Our target is a BFN domain-containing protein from the Nostocales, an order of cyanobacteria, and we may be looking at just one domain of it. The site is a surface of strands and loops, where acidic side chains lie near a leucine and a tyrosine.

Here is the target sequence: MNNLQKSAFTLVIQPEEKIENRVYIIVNYLAKTYLESQWLITEIDATGLLGNRLTSILNNQENTTISSSDFLQLLQEEGQILDLEATLVKSSQEIITVFIRDGYSVDILGVTELLPVNVLNNCIQVDANLFDTQETEISQPKINVVYQKIA

And here is the starting minibinder, 92 residues long: MPLTLDEVVAGAPPETQRRLREKYDRSSQRGEVTPYPIDGGYVLLLYIPGIDVLVAQLFDPDGFRVEAEPVPPDVDLERLLQALEARLRRRR

Modelled complex:
């Protein structure tokens, strides 16, 4: 038995709901809990000004780590996040990974007992093995930004 | 007789095909993906049978994904594709 605190939740977003708002709630709660934390972004596919700003910020820093404050600001920008993999890191410990898949689900993996019931509202607990995407390769941070072609 | 992804993107530039293949493969890990050509772009329709969720993914003619949204699983496919075509036209 592995007691290292990995559990997982998933939320299928309703058609009238903006998925970025749910991620905002999660990040905002965690920012109040982990004041010196950073978010490591290993995958992003986003449109609009949100996508443009994320690319600009991360390319200028050589890595894909952003503060919770900057992340919250980005989540309010115009645009849609279609894919996301972002990991909250505190004191070199990975605490929680948040996924967005195809713009329809928010998945949460990690020490999810830190999240209160109201933050996990309407989430369904799932098998953590569903997110066993082995990051067996140490890779460069990936930033995939989808820009509309400009006439 | 649904079209394959290769048939749907036939004739598109290599980078367009590559972008669509990437998203197709990623979505296929979670469910059944059906590609459709539409006027001005492409649609990848993802069905996740375990939770009965259908997601429409809209791509521009260069293969960039510009929207994704859940749709009712019993949606009229022809009307959905026509609505997505109209949405692409408004983005131009």

Every structure here is computed, and every verdict on binding comes from a prediction about the interface, with nothing measured.

At the outset, the binder's Lys23, Arg26 and Arg65 form salt bridges with the target's acidic residues, while its Ile48, Val53 and Val55 gather around the target's Tyr104. Each design makes one substitution in the best binder so far, which we call the parent.

We begin with L20V, which is predicted to be neutral. This position in the binder's second helix keeps no lasting contact with the target as leucine or valine, so the smaller side chain presumably has little to disturb. The parent stays.

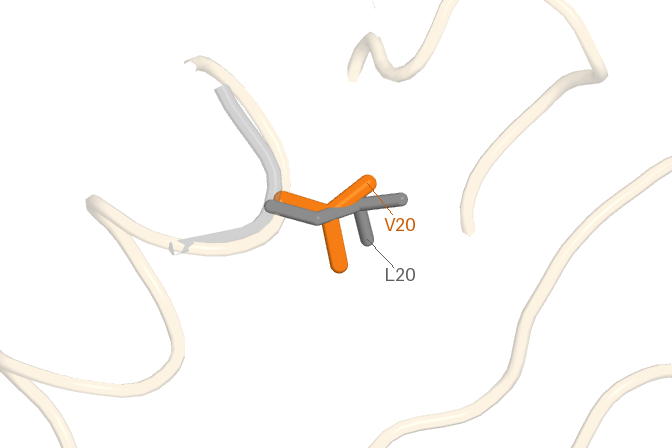
L20V, with the old binder overlaid on the new pose, the old side chain gray and the new one orange; target residues, blue in these views, are too distant to appear. Each close-up shows one of several predicted models, with close polar atoms joined by dashes; the text follows the consensus of the predictions, so the two can differ.

With Q57H, predicted binding is weaker. The parent's Gln57, on the third strand, lies against the target's Asp102. With histidine the complex cannot be modelled reliably, so we can only suppose that a stiff ring fits this spot less well than a flexible amide.

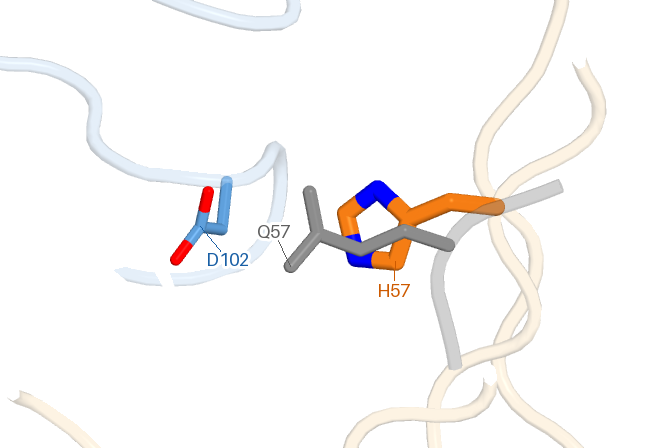
Q57H beside the target's Asp102.

F64H leaves predicted binding about where it was. Neither ring at this loop position touches the target consistently. The binder repositions and its Arg30 gains a hydrogen bond to the target's Tyr104, to no apparent advantage, so we keep phenylalanine.

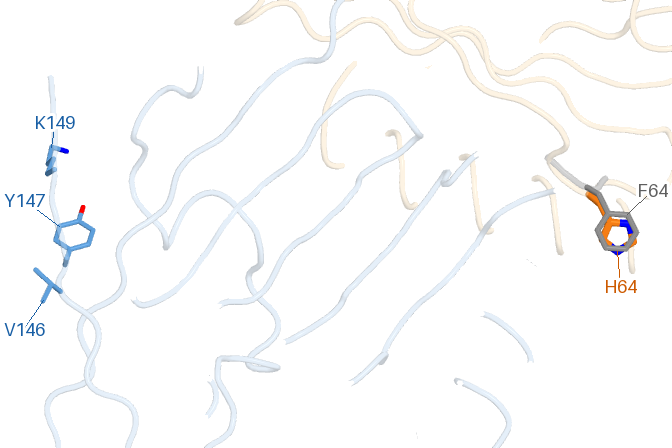
F64H with the target's Val146, Tyr147 and Lys149.

Now G50L, which is expected to be a stronger binder. The loop glycine had no regular partner, whereas leucine reaches the target's Thr10 and Val126, plausibly burying nonpolar surface that went unused. The binder also settles differently: its Leu46 meets the target's Asp102, and its Pro70 comes against Tyr104 as Ile48 lets go. This design becomes the parent.

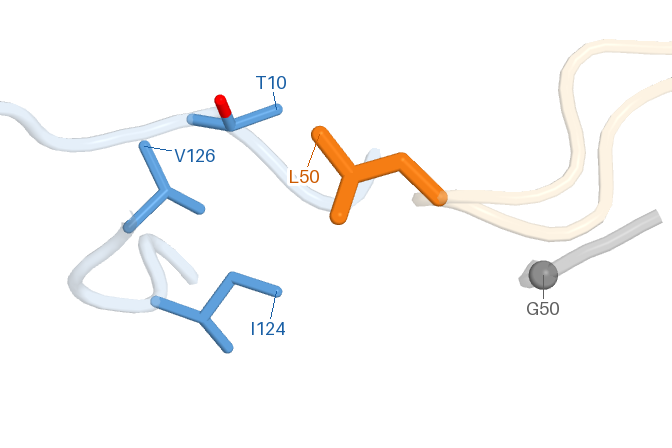
G50L with the target's Thr10, Ile124 and Val126, the old binder overlaid on the new pose.

The substitution R26Q is predicted to be deleterious. From the second helix, Arg26 forms a salt bridge with the target's Glu43, although it also sits near the positive Arg101 and Lys142. Glutamine merely grazes the target's Asp83. The salt bridge seems to be worth more than any relief from like charges, and arginine stays.

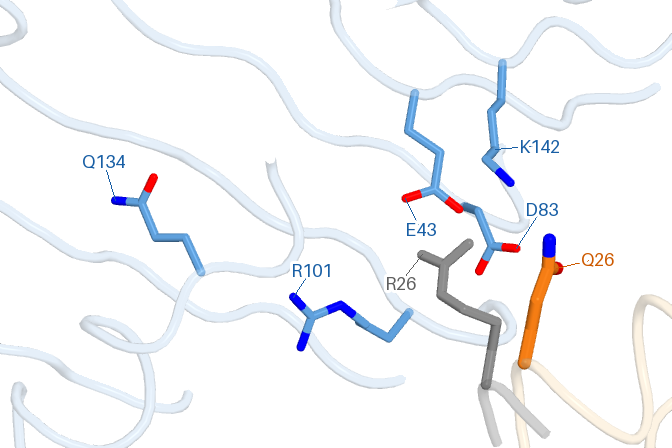
R26Q among the target's Glu43, Asp83, Arg101, Gln134 and Lys142.

For A68G, predicted binding is much weaker. Ala68, on the fourth strand, makes a backbone hydrogen bond to the target's Gln80, and glycine keeps it. Elsewhere, the binder's Val53 gains contact with Tyr104, but its Leu50 and Ile51 lose the target's Thr10 and Val12. Glycine may loosen the strand, with effects that spread across the interface.

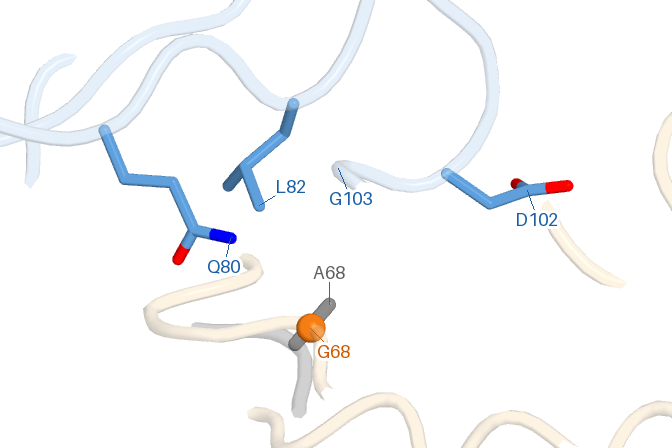
A68G with the target's Gln80, Leu82, Asp102 and Gly103.

At the same position, A68R is expected to be a weaker binder than the alanine parent. Arginine retains the backbone bond and adds a salt bridge to the target's Glu20, hydrogen bonds to Gln80 and Gly103, and packing against Leu82. The contacts alone do not explain this result. Perhaps alanine is a useful compromise, firmer than glycine and easier to accommodate than arginine, and we keep it.

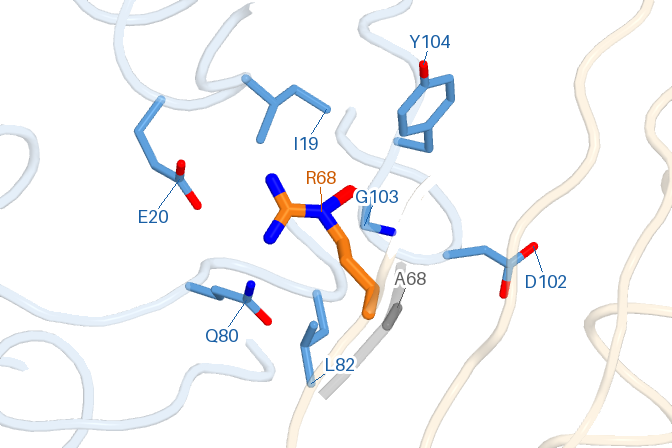
A68R with target residues including Glu20, Gln80, Leu82 and Gly103.

V55Y is predicted to be strongly deleterious. Both valine and tyrosine on this third strand rest against the target's Tyr104, but with tyrosine the binder moves, and its Leu50 trades the target's Thr10 for Leu130. The likely reading is that the ring is too bulky for a space that valine already fills.

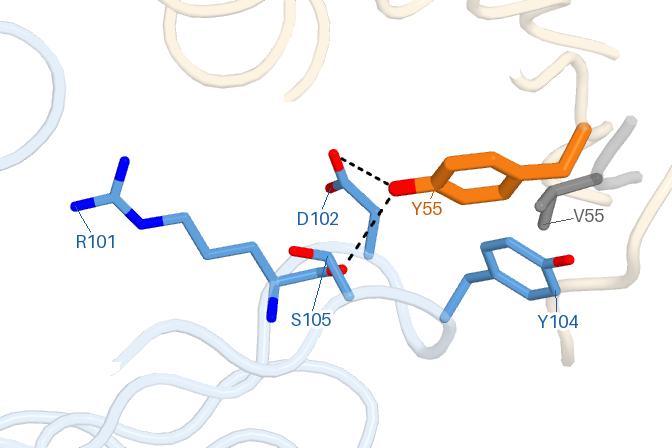
V55Y with the target's Arg101, Asp102, Tyr104 and Ser105.

Turning to I48R, we see no real change in predicted binding. In the present parent, this second-strand isoleucine only brushes the target's Ser105, and arginine makes a hydrogen bond to it. That bond may just repay the cost of drawing a charged group away from water. Isoleucine remains.

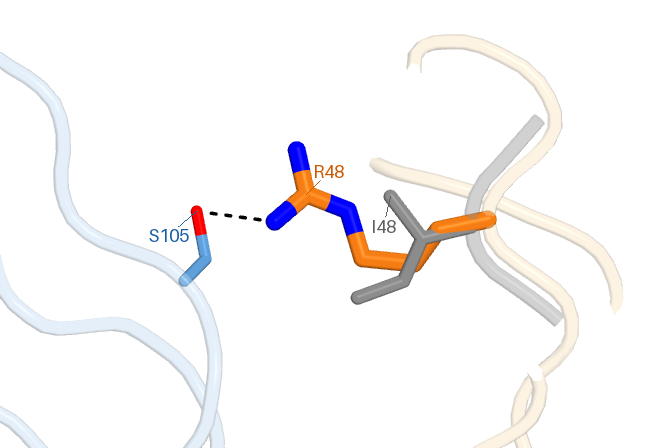
I48R beside the target's Ser105.

With P70M, predicted binding is stronger. Proline on the fourth strand touched the target's Tyr104, and methionine holds that contact while extending to Ile13 and Pro15. A long, pliable, nonpolar side chain seems well suited to spanning these three. The binder also gains a backbone hydrogen bond from Ala68 to Tyr104, and its Phe64 meets the target's Val146. This is our new parent, carrying both Leu50 and Met70.

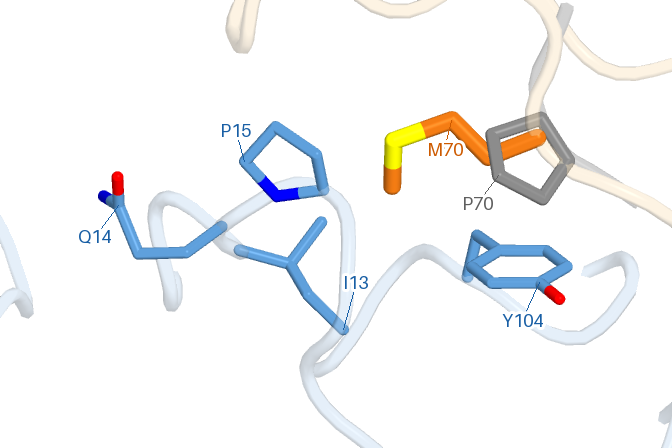
P70M with the target's Ile13, Gln14, Pro15 and Tyr104.

I51V is expected to be a far weaker binder. The loop isoleucine lies against the target's Val12 and Ser105, while valine, one carbon shorter, reaches only Val12. The neighboring Leu50 loses the target's Thr10, and the new contacts of the binder's Phe64 and Ala68 disappear. That one carbon may help seat the whole loop, so isoleucine stays.

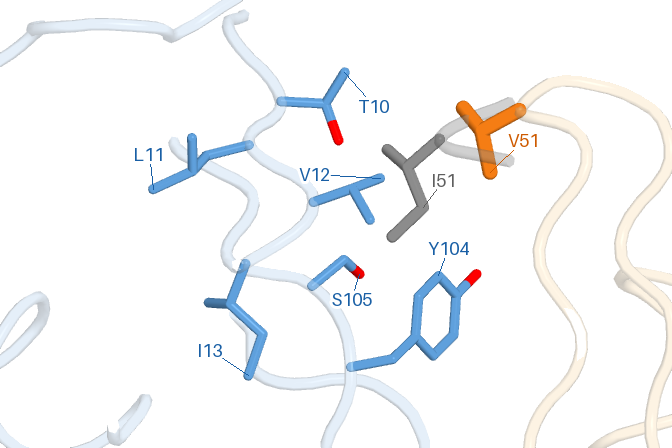
I51V with target residues including Thr10, Val12 and Ser105.

The charge reversal E67R is predicted to be neutral. Either side chain on the fourth strand only skims the target's Gln80 and Leu82, which probably explains why the charge matters little. The binder's Arg30 switches from the target's Asp107 to Asp102, and its Ile51 and Phe64 lose contacts, at no evident cost. The parent is unchanged.

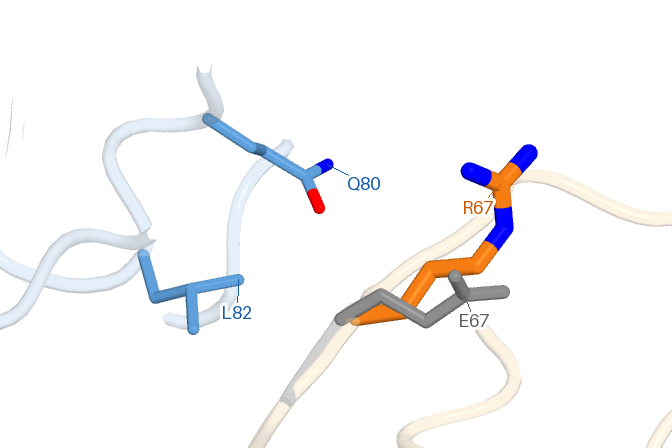
E67R near the target's Gln80 and Leu82.

Q82A makes little difference to predicted binding. This position in the binder's third helix has no persistent target partner before or after. The binder's Arg30 loses its salt bridge to Asp107, and its Arg91 a hydrogen bond to Gln148, suggesting that neither link is essential. We keep glutamine.

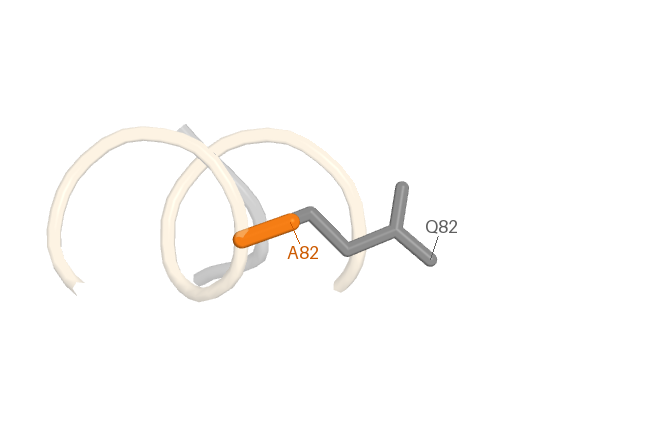
Q82A, with no target residue near enough to show.

With M70I, predicted binding is much weaker. Isoleucine still touches the target's Ile13 and Tyr104, but misses Pro15, as proline did. The binder moves, its Leu50 and Phe64 lose contacts, and the backbone bond from Ala68 to Tyr104 goes. Being nonpolar is apparently not enough here, and methionine's longer, unbranched reach seems to count. Met70 stays.

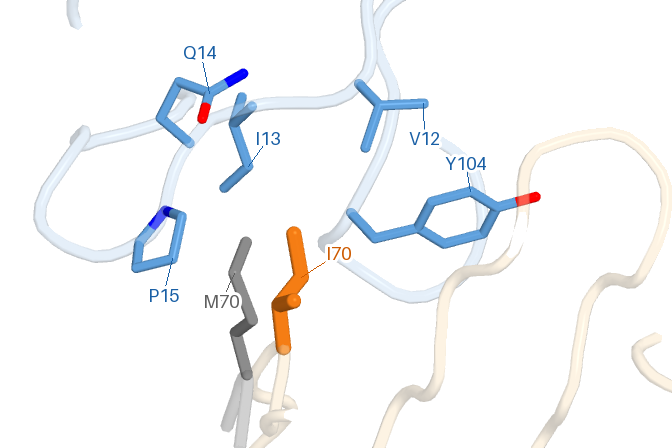
M70I with target residues including Ile13, Pro15 and Tyr104.

R91T is expected to bind about as well as the parent. In the third helix, arginine's hydrogen bond to the target's Gln148 gives way to simple contact between threonine and the same residue. The binder's Arg30 again swaps Asp107 for Asp102. This part of the interface looks tolerant, and the parent stands.

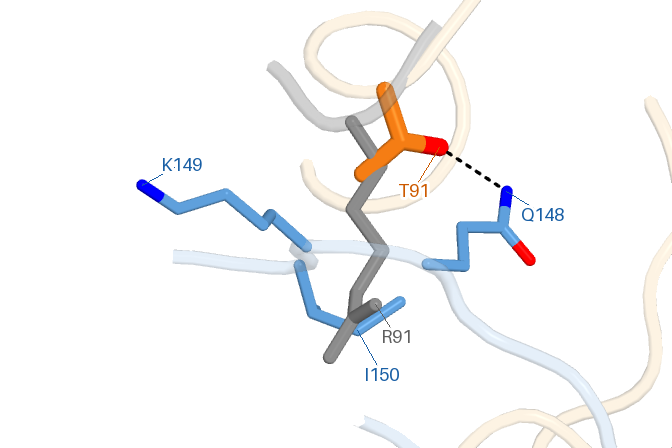
R91T with the target's Gln148, Lys149 and Ile150.

S27E is predicted to be severely deleterious. Ser27, in the second helix, forms a hydrogen bond with the target's Asp102, and glutamate puts a negative charge next to that aspartate instead. Repulsion in place of a hydrogen bond is the probable cause. The binder's Arg26 gains a salt bridge to Asp83, but its Arg30 loses a bond to Ser105 and its Ala68 parts from Tyr104. We retain serine.

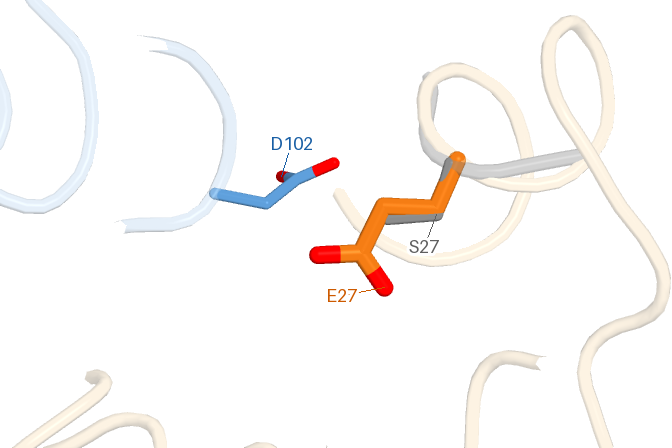
S27E beside the target's Asp102, the old binder overlaid on the new pose.

For V66T, predicted binding is essentially unchanged. Valine on the fourth strand leans against the target's Gln148, while the similarly shaped threonine makes only glancing contact with Thr47. The binder's Phe64 and Arg91 lose their contacts, as does the backbone bond from Ala68 to Tyr104, so these appear individually dispensable. Valine is kept.

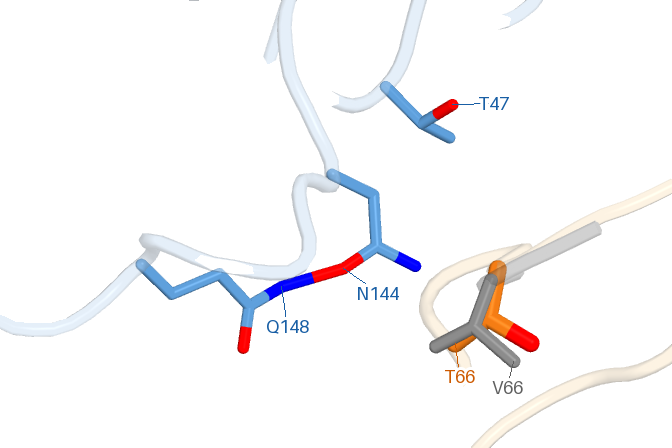
V66T with the target's Thr47, Asn144 and Gln148.

R65L is expected to be a much weaker binder. From its loop, Arg65 forms salt bridges with the target's Asp45, Asp83 and Asp102, and lies along Leu82. With leucine, no trustworthy model of the complex emerges. Leucine cannot balance three aspartates, so we infer that this arginine is a central anchor.

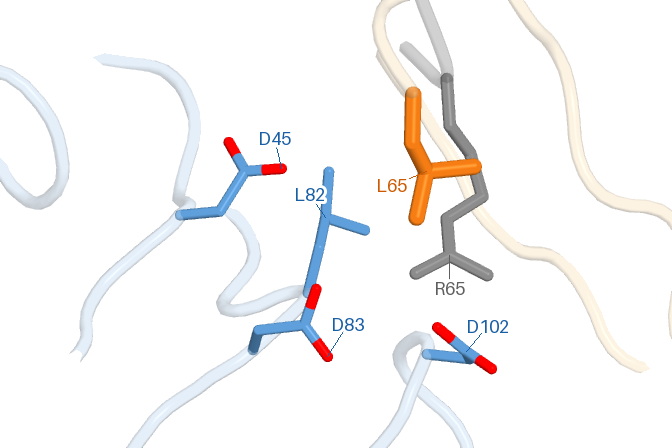
R65L with the target's Asp45, Leu82, Asp83 and Asp102.

The best design overall therefore carries G50L and P70M. Its predicted binding is far stronger than that of the starting binder, and its interface is modelled with confidence.

Here is its sequence: MPLTLDEVVAGAPPETQRRLREKYDRSSQRGEVTPYPIDGGYVLLLYIPLIDVLVAQLFDPDGFRVEAEMVPPDVDLERLLQALEARLRRRR

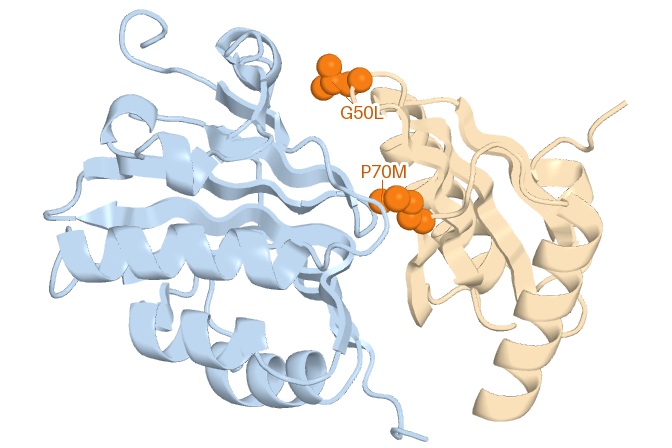
The whole final complex, with the target pale blue, the binder pale orange and the side chains changed by G50L and P70M as orange spheres.

So what does this target want from a binder? The predictions favor positive charge facing its acidic residues: Arg65 against Asp45, Asp83 and Asp102, and Arg26 against Glu43. The binder's Lys23 joins that network, though it goes untested. Beside the target's Asp102, they favor a small hydrogen-bonding serine at binder position 27 and glutamine over histidine at 57.

They also favor nonpolar side chains of the proper shape: Leu50 reaching the target's Thr10 and Val126, Ile51 against Val12 and Ser105, and Met70 spanning Ile13, Pro15 and Tyr104. Binder positions 55 and 68 do best with compact valine and alanine, while 20, 48, 64, 66, 67, 82 and 91 tolerate the substitutions tried without gaining from them.

What the predictions disfavor is removing either anchoring arginine, placing an acid beside the target's Asp102, adding bulk at binder positions 55 or 68, putting glycine at 68, or shortening the reach of 51 or 70.